Substitutions in a helical minibinder against CcmA

The target was the cell shape determination protein CcmA from the PVC group, possibly a single domain of it: MSNGNSTQSLITVDMEIIGTIKSSGSVRIDGKLDGELICSGDAIIGKSAVIKGNLAVNSVSIEGSLNGNVAAKDKIEMKATARVNGDIKSKRLAVEDGVTFVGKSEVNPSGTPVGIPPAAKPEAVEEEKPAENRPGAFARR

The starting binder had 72 residues: SSMRELYERYKKELKKMYDRAKARGDEERARNIKIYADIIENFYNEAMREGDDDEDLFEQILRIIFSAVRRS

Every statement about binding here comes from a prediction, and the structures too were computed rather than measured.

The site lay across several β-strands of the target and their adjoining loops. Target Ile38, Ala56, Val57 and Ala71 offered a nonpolar surface, with charges supplied by Lys22, Glu36, Lys73, Lys89 and Lys91. The binder covered this surface with Ile39 and Phe43 from helix 2 and Leu57, Ile61, Ile64 and Ile65 from helix 3. Each variant was made from, and compared with, the best design up to that point, called the parent sequence.

1. For predicted binding to the target, F43Q with L57N was strongly detrimental. In the parent sequence, binder Phe43 lay against target Cys39, Ser40, Val57 and Lys73, and binder Leu57 against target Ala72, Lys73, Lys89 and Ser90. The variant could not be placed reliably on the target. Amides are probably poor replacements for these hydrophobic side chains, though the two effects could not be separated.

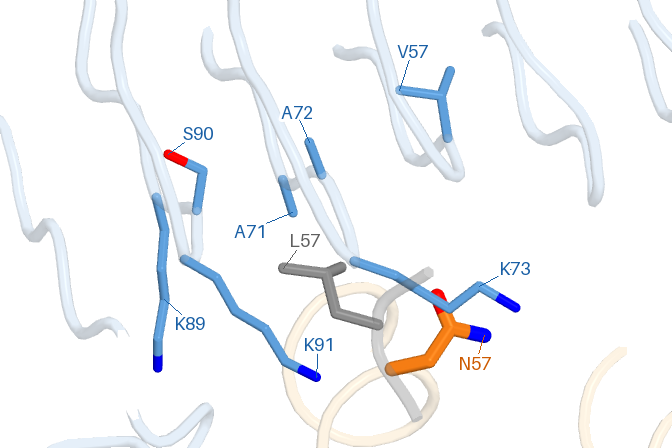
L57N is shown near target Ala72, Lys73, Lys89 and Ser90, with the old side chain gray, the new one orange and target residues blue. Each close-up shows one of several predicted models, with close polar atoms joined by dashes; some don't hold up in repeat predictions, and the text doesn't count them.

2. Modelled binding under I39V, N42S, E50R and D52P was severely impaired. Binder Ile39 had rested on target Lys22 and Ile38, while binder Asn42 only grazed target Ser24 and Ser40. Binder Glu50 in helix 2 and Asp52 in the following loop had formed salt bridges with target Lys73 and Lys91, respectively. No convincing complex emerged. Reversing one charge and removing another beside these lysines is a plausible cause, but any of the four substitutions could have contributed.

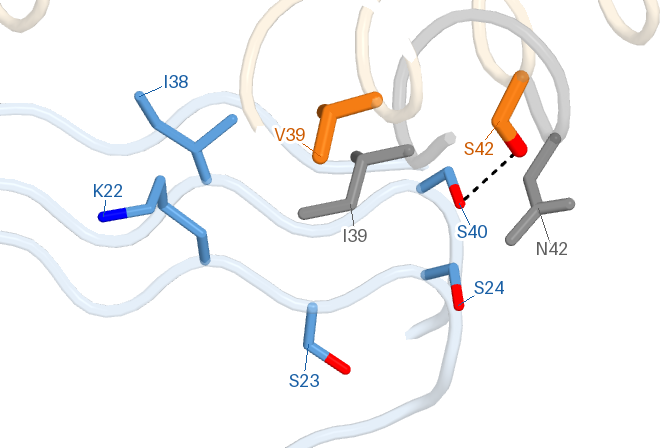
I39V and N42S are shown with target Lys22, Ser23, Ser24, Ile38 and Ser40.

3. With Y36W and I64F, the binder was predicted to hold the target much less firmly. Binder Tyr36 in helix 2 had contacted target Thr20 and Lys22, and binder Ile64 had covered target Asn54, Leu55 and Ala56. The larger rings may have been hard to accommodate against the strands, but without a dependable model of the complex neither could be singled out.

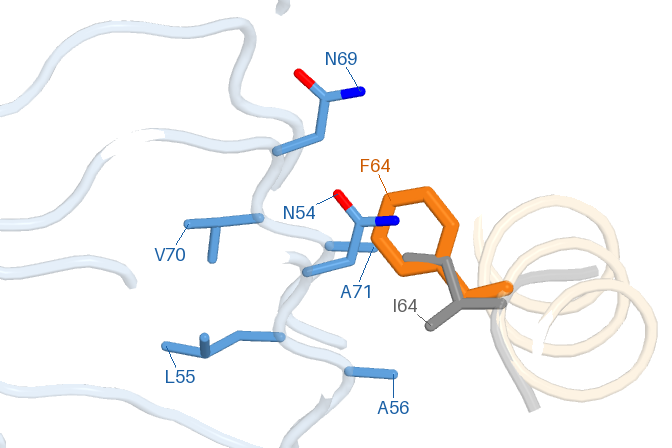
I64F is shown beside target Asn54, Leu55, Ala56, Asn69 and Ala71.

4. Under I39F, computed affinity for the target went down. The phenylalanine kept the contacts with target Lys22 and Ile38 and added Ser23, but the binder shifted. Its Phe43 came away from target Cys39 and Ser40, and its Leu57 exchanged target Ser90 for Ala71. The extra bulk apparently displaced neighbouring packing, at a cost that a new salt bridge from binder Asp54 to target Lys89 did not repay.

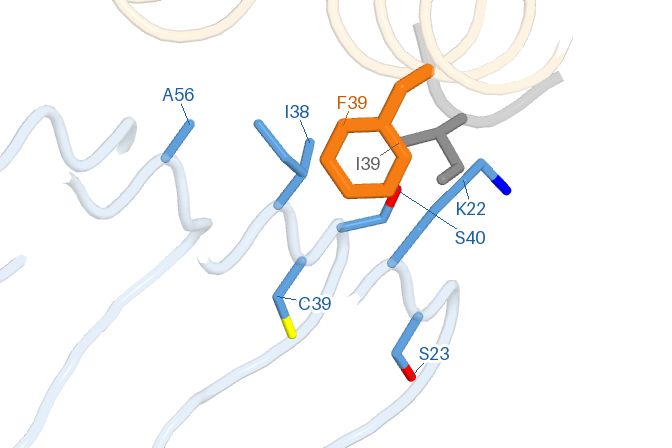
I39F is shown among target Lys22, Ser23, Ile38, Cys39 and Ser40.

5. Together, F43D, D52W, D56Y and A68S seemed to diminish predicted affinity sharply. The binder gave up the Phe43 ring and the Asp52 charge that had paired with target Lys91. In helix 3, its Asp56 had only skimmed target Lys89, Gly111 and Pro113, and its Ala68 had sat against target Glu36. The variant had no well-defined binding position. Burying a carboxylate near target Val57 should be costly, although that was only one of several possible causes.

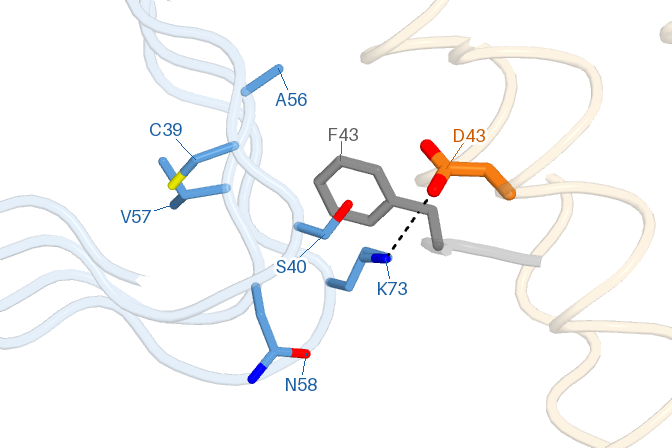
F43D is shown with target Cys39, Ser40, Val57 and Lys73.

6. For predicted binding, Q60T with R71K was beneficial. In helix 3, binder Gln60 had simply leaned on target Lys89, whereas threonine also hydrogen-bonded to it and touched target Ala71. Binder Lys71 kept the arginine's salt bridge to target Glu36, and binder Ala68 gained contact with target Ile38. Threonine's hydroxyl and methyl groups may suit this partly polar spot, but neither substitution was tried alone. Both were carried into the new parent sequence.

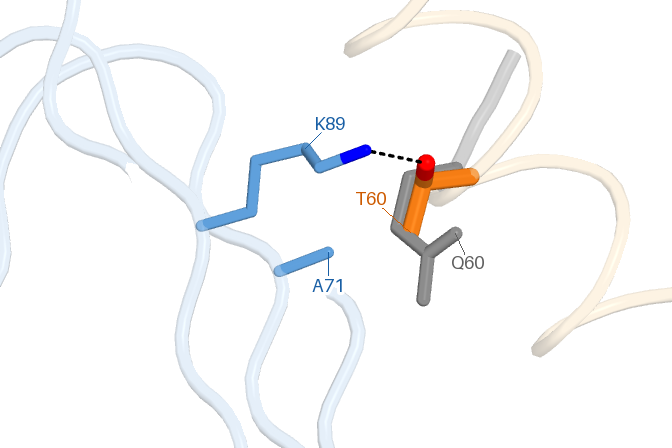
Q60T is shown next to target Ala71 and Lys89.

7. For modelled binding, the combination of E41R, E50D, D56G and I61P was highly detrimental. Binder Glu41 had no consistent partner on the target, but in this parent sequence Glu50 and Asp56 bridged to target Lys73 and Lys89, respectively. Binder Ile61 had been seated on target Ala71 and Lys73. No reliable placement was found. Proline and glycine both tend to destabilize helices, so helix 3 itself may have suffered along with its contacts.

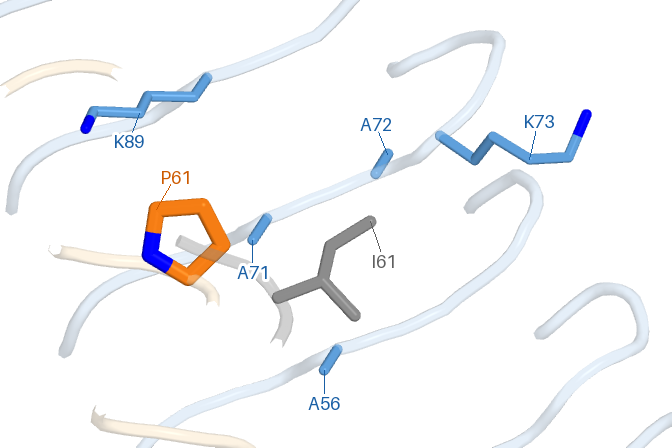
I61P is shown near target Ala56, Ala71, Ala72 and Lys73.

8. Predicted binding under F43I was greatly impaired. The ring had spanned target Cys39, Ser40, Val57 and Lys73, and this substitution alone left the binder's position uncertain. Hydrophobicity was evidently not enough here. A shorter, β-branched side chain probably cannot reproduce the reach and flat face of phenylalanine.

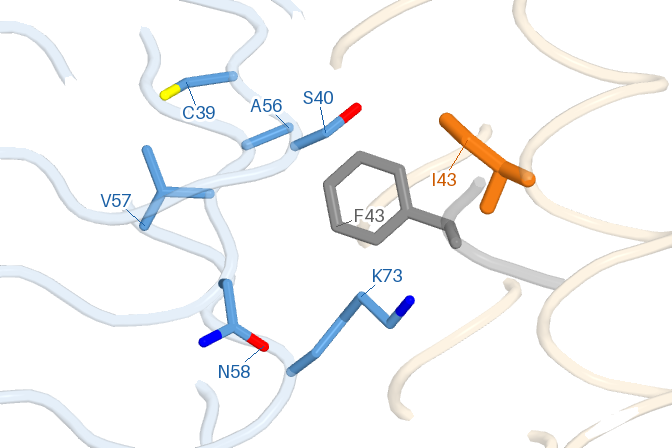
F43I is shown among target Cys39, Ser40, Val57 and Lys73.

9. With I61G, the binder was expected to hold the target far less firmly. Glycine removed the side chain that had met target Ala71 and Lys73, and no credible complex was obtained. It probably left a gap in the interface and also made helix 3 more flexible.

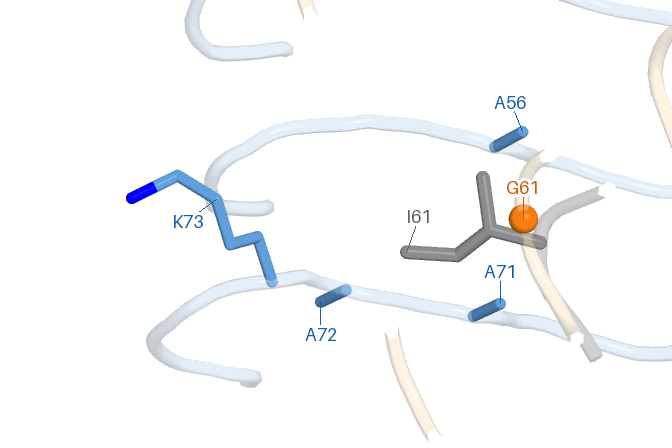
I61G is shown with target Ala56, Ala71, Ala72 and Lys73.

10. Under I65W, predicted affinity fell steeply. Binder Ile65 had made an aliphatic contact with target Ile38. An indole may be too large for that space, although the variant's placement was too uncertain to reveal a particular clash.

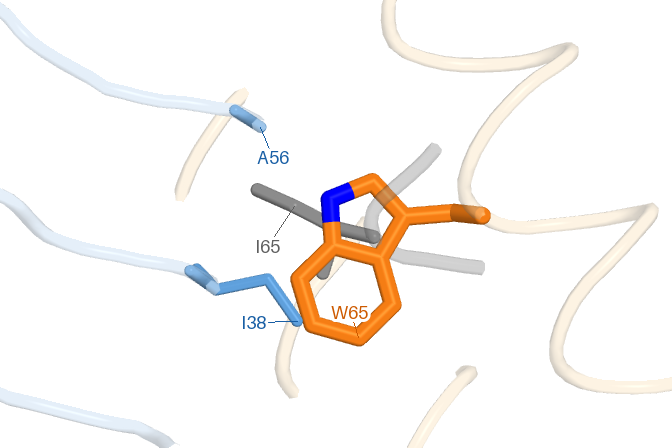
I65W is shown beside target Ile38 and Ala56.

11. I35M with F43S appeared to weaken computed affinity drastically. Binder Ile35 in helix 2 had lain along target Lys22, and binder Phe43 had filled the patch around target Val57. The complex could not be modelled with confidence. Given the result with F43I, loss of the ring is the likelier cause, and the effect of methionine remained unknown.

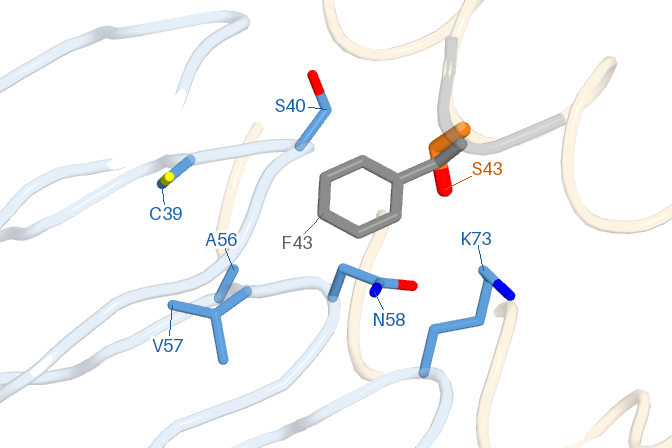
F43S is shown near target Cys39, Ser40, Val57 and Lys73, with the variant superimposed on the earlier design's pose.

12. For modelled binding, I35Q was beneficial. Isoleucine had offered target Lys22 only nonpolar contact, while glutamine kept that packing and added a hydrogen bond. Lysine has a hydrocarbon stem and a charged tip, and engaging both probably explains the gain, which came even though binder Thr60 lost touch with target Ala71. This variant became the parent sequence.

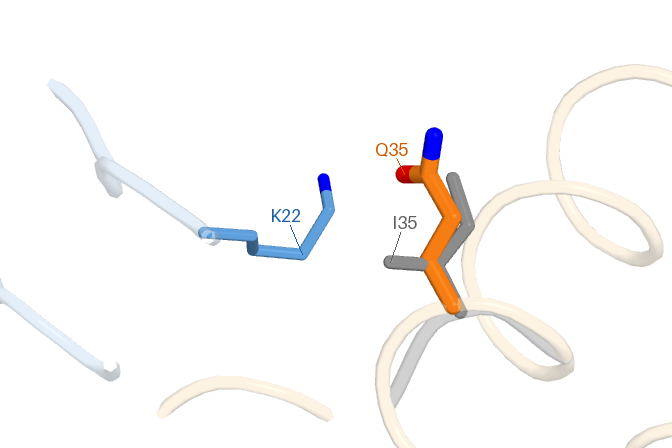
I35Q is shown alongside target Lys22.

13. For predicted binding, I64M was essentially neutral. Binder Ile64 by now contacted target Asn54, Leu55, Ala56 and Ala71, and methionine retained these and reached Asn69 as well. A flexible nonpolar chain seemed to fit about as well as the branched one, with no evident return from the added contact. The parent sequence kept isoleucine.

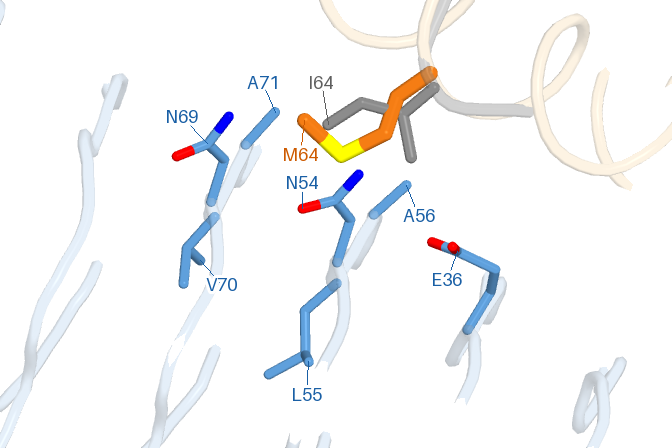
I64M is shown among target Asn54, Leu55, Ala56, Asn69 and Ala71.

14. Computed binding under I64R was badly impaired. Arginine still touched target Asn54 and Ala56 but no longer Leu55 or Ala71. Further along the helix, binder Ala68 left target Glu36 and Ile38, and binder Lys71 lost its salt bridge to target Glu36. Since methionine was tolerated, the bulky charged tip probably sat poorly on this uncharged patch and loosened the end of helix 3.

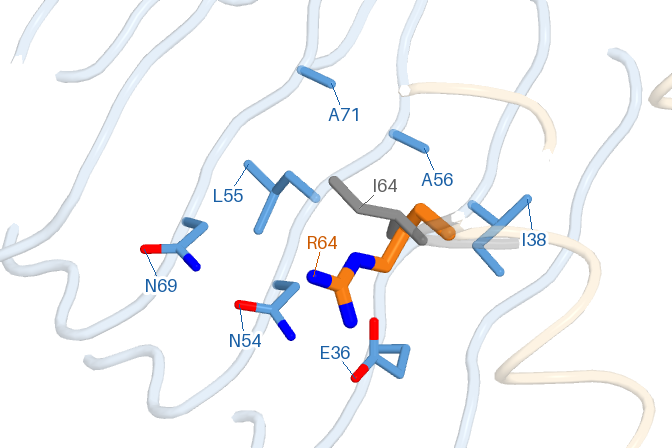
I64R is shown with target Glu36, Ile38, Asn54, Leu55, Ala56 and Ala71.

15. With E46N, D56K, L57V and I61Y, the modelled binder held the target much less firmly. Binder Glu46 in helix 2 had rested on target Lys73, whereas asparagine merely brushed target Ser40. Binder Lys56 replaced the salt bridge to target Lys89 with a hydrogen bond to the backbone of target Pro109. Binder Val57 also reached Pro109 but lost target Ala72 and Lys73. Binder Tyr61 left target Ala71 and Lys73 for Ala56 and Val57 and hydrogen-bonded to the target Cys39 backbone, while binder Phe43 lost target Cys39, Ser40 and Val57. Tyrosine may have crowded the phenylalanine out, though its effect was not isolated.

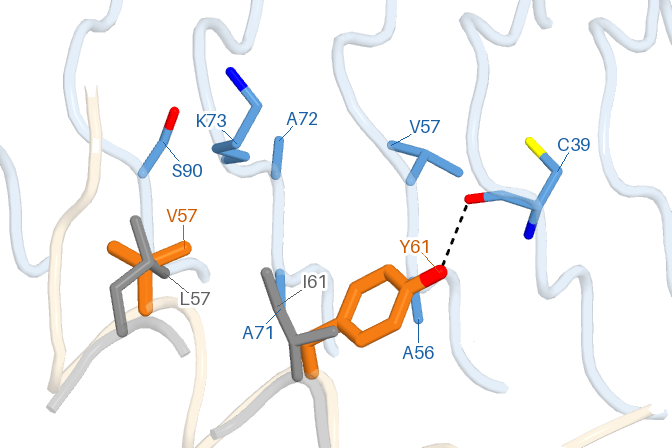
L57V and I61Y are shown near target Cys39, Ala56, Val57, Ala72, Lys73 and Ser90.

16. Under N32D, E46D, I64M and S67N, predicted affinity went up. Binder Asn32 in helix 2 had scarcely reached target Lys22, but aspartate formed a salt bridge with it. The shorter binder Asp46 made only glancing contact with target Lys73 and Ser40, while binder Asn42 gained a hydrogen bond to target Ser24. Binder Met64 traded target Leu55 for Asn69, and binder position 67 had no lasting contact before or after. The new salt bridge is an attractive explanation, especially as I64M alone had been neutral, but the gain can be assigned only to the set. All four entered the parent sequence.

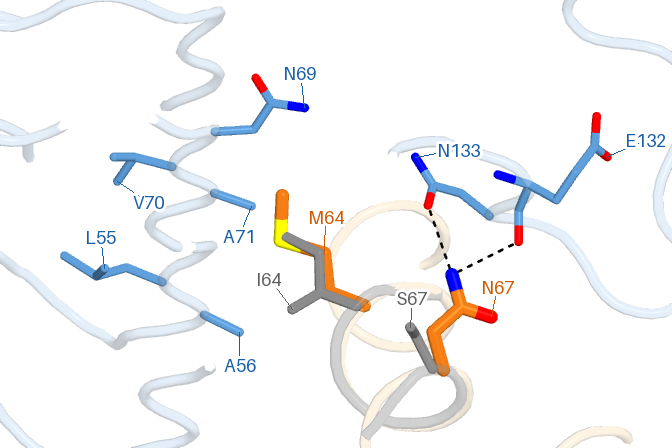
I64M and S67N are shown with target Leu55, Ala56, Asn69 and Ala71, with the old binder superimposed on the new pose.

17. R63V seemed to leave predicted affinity intact. Neither arginine nor valine at this helix 3 position engaged the target consistently, which probably explains why losing the charge mattered so little. The substitution was not retained.

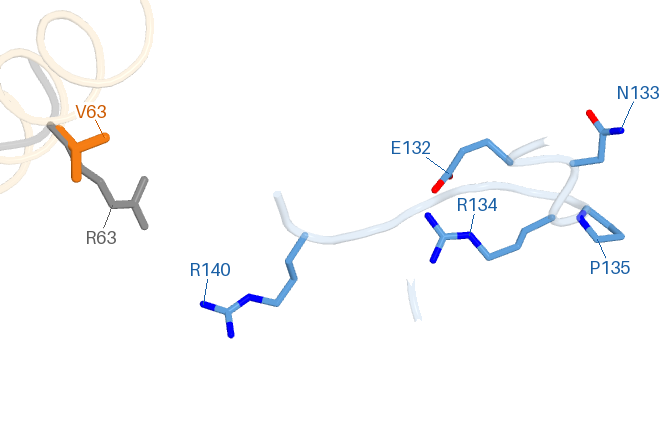
R63V is shown with target Glu132, Asn133, Arg134, Pro135 and Arg140.

The best design was variant 16, which carried N32D, I35Q, E46D, Q60T, I64M, S67N and R71K. It had a confidently modelled interface and was predicted to bind far better than the starting binder.

Its sequence was: SSMRELYERYKKELKKMYDRAKARGDEERARDIKQYADIIENFYNDAMREGDDDEDLFETILRMIFNAVRKS

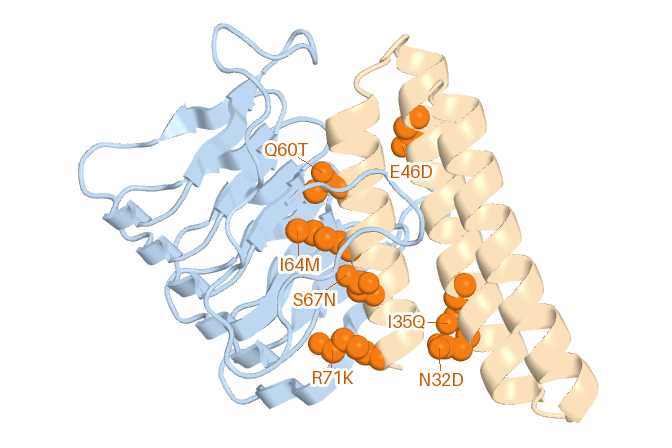
The whole final complex is shown with the target pale blue, the binder pale orange and the side chains that differ from the start as orange spheres.

Overall, the predictions favored a closely fitted hydrophobic centre. The clearest preferences in the binder were for phenylalanine at 43, against target Cys39, Ser40, Val57 and Lys73, and for isoleucine at 61, against target Ala71 and Lys73. Isoleucine was preferred to a large aromatic at binder positions 39 and 65, both on target Ile38, while position 64 accepted isoleucine or methionine. Binder Leu57 also belonged to this centre, though it was never changed alone.

Around the centre, the favored designs gave the target's charged residues polar partners. Binder Asp32 and Gln35 met target Lys22, and binder Asp56 and Thr60 met target Lys89. Binder Glu50, Asp52 and Lys71 paired with target Lys73, Lys91 and Glu36, respectively. Of these, only Gln35 was tested by itself. The predictions argued against replacing binder Phe43, adding bulk over target Ile38, or putting glycine at binder position 61 or arginine at 64, and, less directly, against proline in helix 3 or removing the acids that faced the target's lysines.